# Shaping a minibinder for ABCG3

A tyrosine in a loop, flanked by cysteine and methionine, marks the binding site on ABC transporter G family member 3 (ABCG3) from Arabidopsis thaliana. The site also includes a second loop and a helix bearing leucines, tyrosines and a glutamate.

Target sequence: IAWKDLTVTMKGKRKYSDKVVKSSNGYAFPGTMTVIMGPAKSGKSTLLRALAGRLPPSAKMYGEVFVNGSKSHMPYGSYGFVERETQLIGSLTVREFLYYSALLQLPGFLFQKRSVVEDAIQAMSLSDYANKLIGGHCYMKGLRSGERRRVSIARELVMRPHILFIDEPLYHLDSVSALLMMVTLKKLASMGCTLVFTIYQSSTEVFGLFDRICLLSNGNTLFFGETLACLQHFSNAGFPCPI

Starting binder, 87 residues in three helices: SPEDLQRLAEKIIELTREVFRALLEAKQGDPETALRKIEDLERKLQELEDEIGKYSPEEAKRLQDEVEKLREWLEYIRKLIEFLLRE

Backbone model:
């Protein structure tokens, strides 16, 4: 996926449209992790949604988005989008939740879809939790935030998307859970899924796992390129990359 | 008592799992049987909500929130089964 001169304006309460993303350019190669980094209100979530075709009605997009060199829209089911917070069903086990999610999304009988559920469990390192209740009831112990986040991603994997967009996969995770999440996503990308996700900030260890970085500030793309080139770029300017 | 609230929470869990089992049954080609199960589950949910209403409002609120979520799933799945029956 690639984007050129991508500008997004929002119809706000003010008398003029605000440019939330300003003439951004970039690309994500198949099977790689491309990260959109930036502080709050940098436009990172808006850029992610623009690439996924998930902009709200109050937003307008200008510029071009290309999928495999074509200006075609992504077909339904060819991509996944993981919201920052996903509601799970605490009364189901991980396996049940994924199975019934697939059943609701797909018409007909789907015996072959049970293997898709098992693949998603395996891909997100959930094998030890598959028969455990998701939980989150005030009276029932449940999965921790890292495991819950992996379940929310696994839910999208049952559709076997070619491109997966994730809004803040590390949201509210401790450093150990965040590292596990990134290692898991790196492995998922190596298996052929193209990942594009947003990150507020990262540790040095997590940063090293990214393939490409799109660094945003106030809607402006300050840097786009490979992770190593990002480190060299800011080091040469006397400003180390944000961690 | 805390033990009674735990028992009610476990009932909510079992009802939720039964609702999704009815969905599976309808998708496997028996939506008439699934609809009858949904109707029975609606009655059981009402009985559970009535039992929860005997407790203090502060403690009952969390259980009532879960019952409301289950009722929304029940209504959604009922409509889906009714659509399958028109086919």

Every structure and outcome here is a computed prediction, with nothing measured in an experiment.

At the start, the binder's first and third helices form the interface. Each design makes substitutions in the current lead, the best binder so far, and is compared with it.

## 1. What do E25→L and K69→E do?

Neither E25, in helix 1, nor K69, in helix 3, has a steady contact with the target. The score is about level, so the starting binder remains the current lead. The new glutamate only grazes target Q87 and L88. Binder E66 gains a hydrogen bond to target H137 while binder Q6 loses one to the backbone of target Y139, perhaps an even trade.

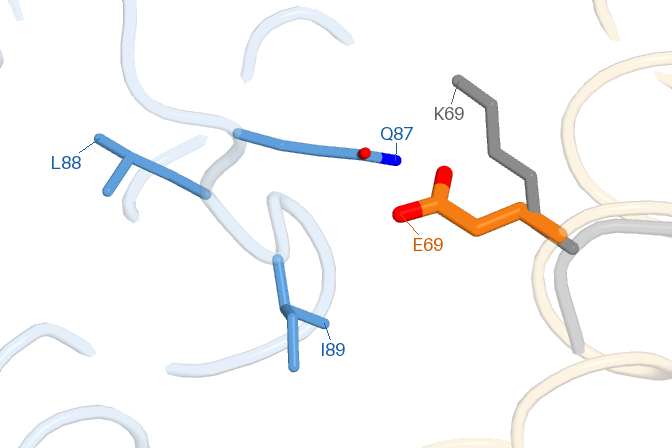
K69→E near target Q87, L88 and I89, with the old side chain gray, the new one orange and target residues blue. Throughout, dashed lines are the polar contacts of just the one model drawn; the text follows the consensus of the predictions, so the two can differ.

## 2. How does E25→L fare with Q28→M?

Both original helix 1 residues lack a lasting target partner. This design roughly ties with the current lead and is set aside. Neither nonpolar replacement engages the target, which may be why little changes.

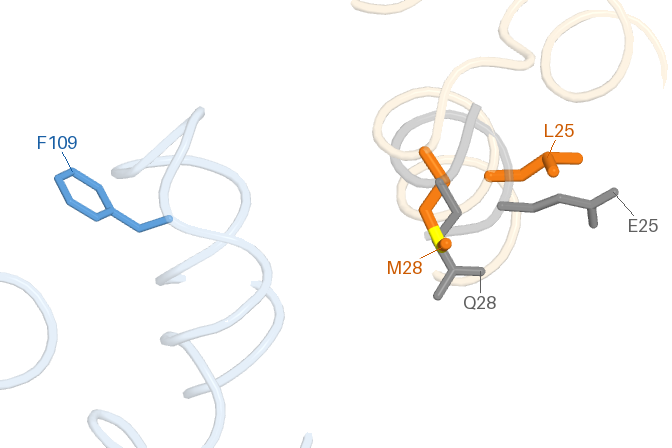
Q28→M and E25→L, with target F109.

## 3. What if E25→L accompanies K69→L?

Again, neither original side chain holds on to the target. The result is slightly inferior by the score and is dropped. The leucines find no partners, while binder Q6 and A9 lose contacts with target Y139. The first two designs share those losses, so they hardly explain the decline.

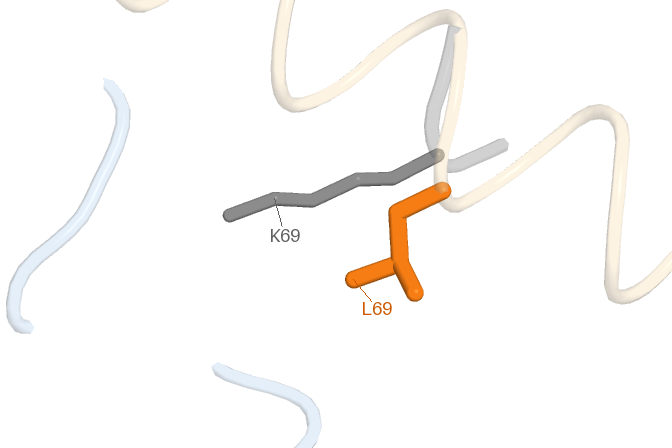
K69→L in the binder's third helix.

## 4. What comes of V19→A with E25→L?

Like E25, V19 sits in helix 1 without steady target contact. Slightly superior by the score, this design becomes the current lead. Neither new residue engages the target. Since E25→L has brought no gain in other pairings, the smaller, helix-favoring alanine is the likelier cause, though it is not tested alone.

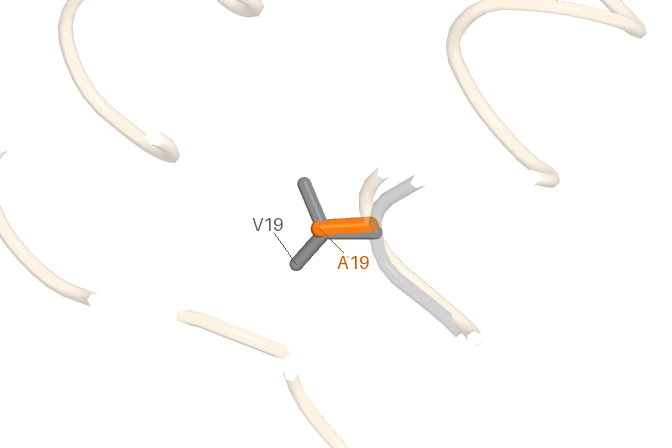
V19→A in the binder's first helix.

## 5. What do A19→V and L24→M do?

Binder A19 has no target partner, whereas L24, also in helix 1, rests against target Y99 and L103. The pair is inferior by the score and is not kept. M24 touches target Y99 and Y100 but leaves L103, and binder Q6 loses its hydrogen bond. Either the flexible methionine or the restored valine could be responsible.

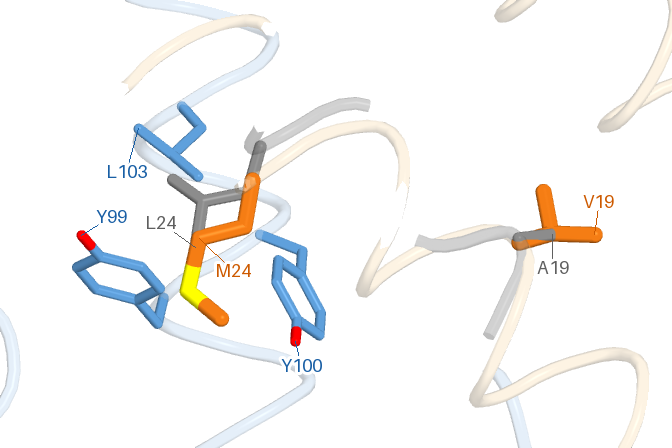
L24→M and A19→V, with target Y99, Y100 and L103.

## 6. How does A19→V fare with L80→F?

L80, in helix 3, brushes target L104, while A19 makes no steady contact. By the score this design is inferior, and the current lead stands. The bulkier F80 finds no lasting partner, and binder Q6 again loses its hydrogen bond. The ring's effect cannot be separated from the valine's.

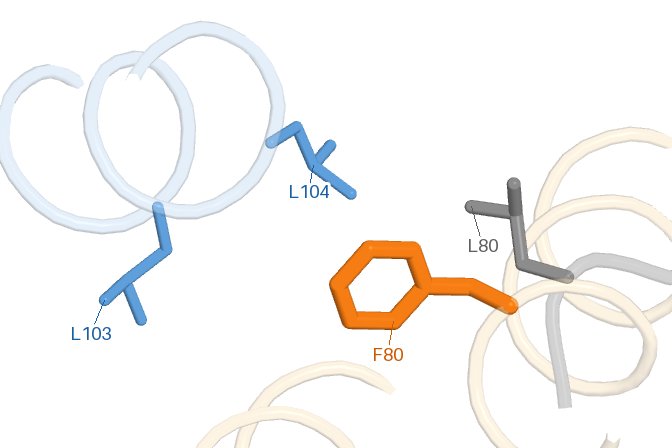
L80→F, with target L103 and L104.

## 7. What if A19→V accompanies E59→L?

Of the two original residues, only E59, in helix 3, reaches the target, lightly touching Y139. The design proves slightly inferior by the score and is discarded. L59 makes no steady contact, and binder Q6 loses its bond once more. Every design restoring valine has slipped, which suggests alanine suits position 19.

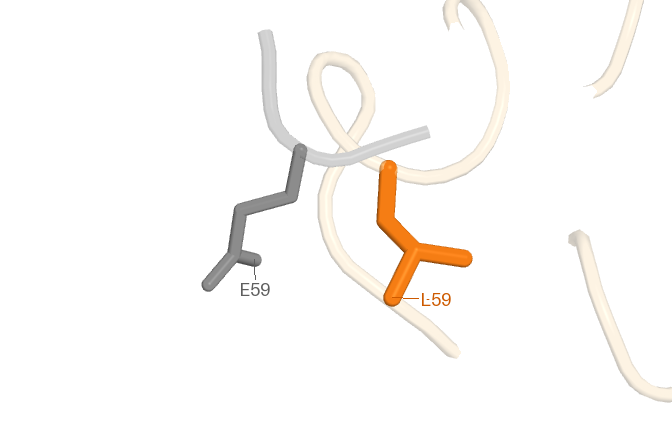
E59→L in the binder's third helix.

## 8. What comes of R7→E, E51→K and R62→Y?

R62, in helix 3, lies against target C138; R7 in helix 1 and E51 in helix 2 have no target partners. This combination is superior by the score and becomes the current lead. Y62 spans target H137, C138 and Y139, while binder I12 and E66 gain contact with target M140. A broad aromatic ring plausibly fits this loop better than flexible arginine, although the two charge reversals may contribute.

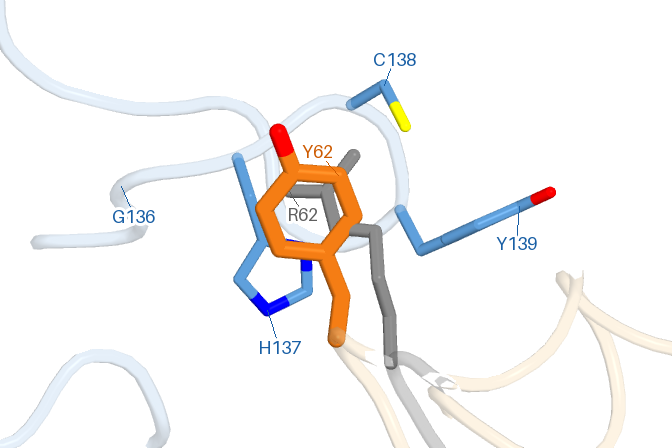
R62→Y, with target G136, H137, C138 and Y139.

## 9. What do E7→R, E59→R and L74→F do?

E59 skims target Y139, while E7 and the helix 3 residue L74 make no steady target contact. The score rates this design far inferior, so it is dropped. R59 still only skims Y139, but the binder shifts, and its F20 leaves target I89 and L92 for E96. Added positive charge or extra bulk at position 74 might drive that movement.

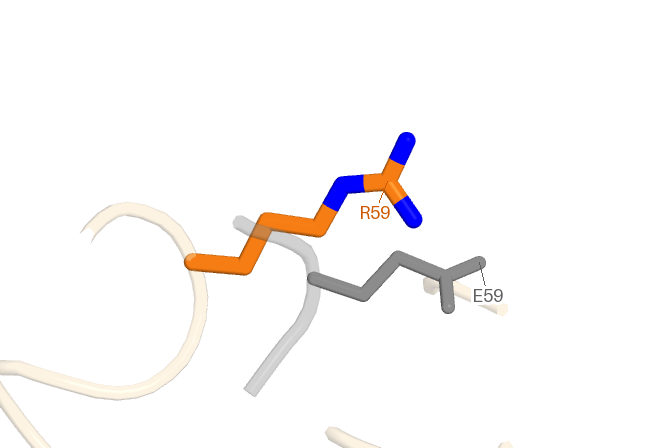
E59→R in the binder's third helix.

## 10. How does K51→E fare with D65→E?

Neither K51 nor D65, in helix 3, engages the target. With the score essentially unchanged, the current lead stays. Both glutamates also lack target partners, which probably explains the tolerance, though binder L24 regains a contact with target Y99.

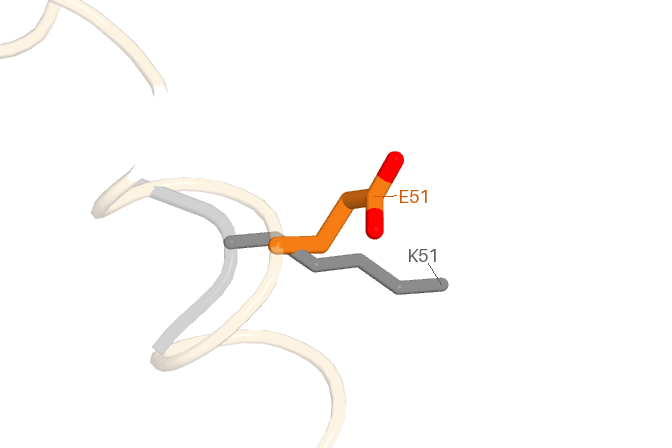
K51→E in the binder's second helix.

## 11. What if E10→R accompanies E59→R?

E10, in helix 1, has no lasting target contact, and E59 just reaches target Y139. Far inferior by the score, the design is set aside. R59 keeps that faint touch, but binder Y62 loses its contact with Y139. Both designs carrying R59 fall steeply, unlike the one with L59, suggesting that a long, positive side chain is unwelcome beside this loop.

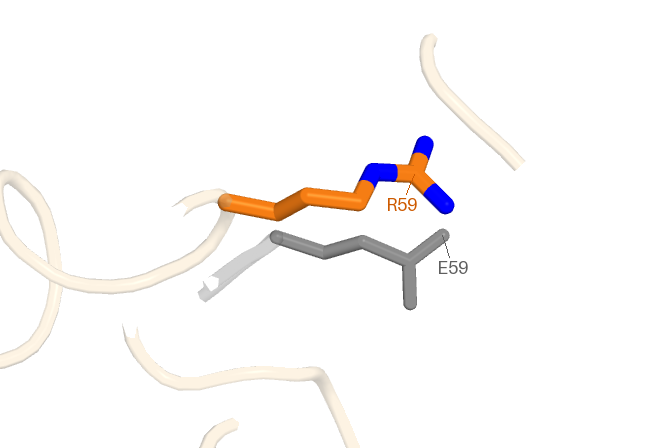
The binder substitution E59→R.

## 12. What comes of E10→R, K44→E, L80→I and F83→E?

These positions span all three helices, and only L80 meets the target, glancing off L104. The design is slightly superior by the score and takes over as the current lead. I80 keeps the same light touch, so contacts do not explain the gain. R10 is tolerated here, which points further toward R59 as the problem in design 11.

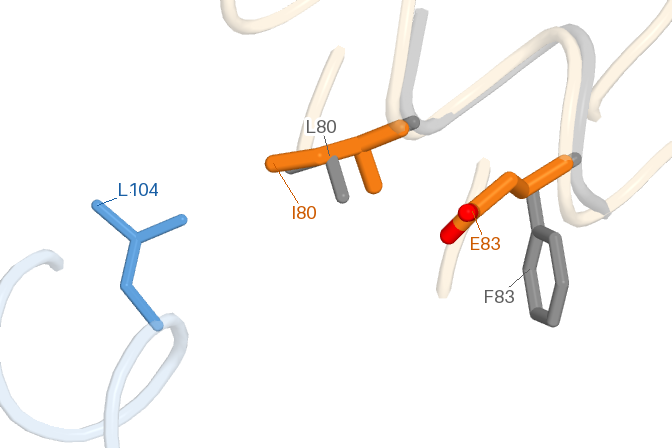
L80→I and F83→E, with target L104.

## 13. What do A9→M, R17→N and L63→A do?

A9 in helix 1 and L63 in helix 3 both press against target Y139, while binder R17 forms a salt bridge with target E96. This design is far inferior by the score and is rejected. The binder can no longer be placed reliably, so its new contacts are unknown. Methionine may crowd the tyrosine, alanine may leave a gap, and neutral asparagine cannot form the salt bridge, but none is tested separately.

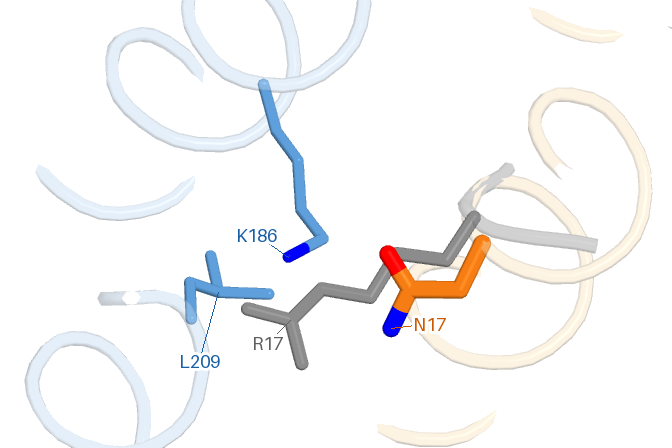
R17→N, with the previous binder overlaid on the new pose and target K186 and L209 drawn.

## 14. How does W73→I fare?

W73, in helix 3, bridges target I89 and L104. The substitution is probably inferior by the score and is not carried forward. I73 keeps I89 but loses L104, likely because isoleucine lacks the reach of the tryptophan rings.

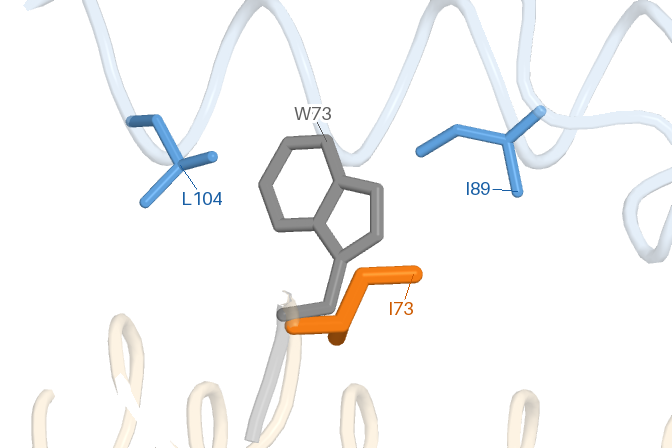
W73→I, with target I89 and L104.

## The resulting binder

Design 12 is the best overall, far superior to the start by the score, with a moderately confident predicted interface. It carries R7→E, E10→R, V19→A, E25→L, K44→E, E51→K, R62→Y, L80→I and F83→E.

Final sequence: SPEDLQELARKIIELTREAFRALLLAKQGDPETALRKIEDLERELQELEDKIGKYSPEEAKYLQDEVEKLREWLEYIRKIIEELLRE

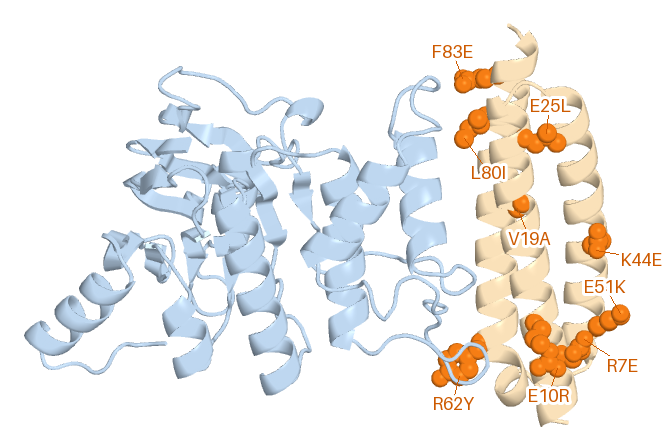
The final complex, with the target pale blue, the binder pale orange and side chains that differ from the start as orange spheres.

## What ABCG3 wants from a binder

The predictions favor surrounding target Y139 with nonpolar binder residues L5, A9 and L63, while Q6 hydrogen-bonds to its backbone. An aromatic residue at binder position 62 appears to suit the same loop, where binder E66 bonds to target H137 and binder I12 and I13 cover target M140.

Across the rest of the site, they favor large hydrophobic side chains: binder F20 against target I89, L92 and Y100, binder L23 and L24 along the target helix, and probably tryptophan at 73 to reach both I89 and L104. Binder R17 supplies a positive partner for target E96, and away from the interface alanine seems preferable to valine at 19.

The predictions argue against arginine at binder position 59 and against changing A9, R17 and L63 together. They show no clear reward for adding hydrophobic bulk where it finds no target partner.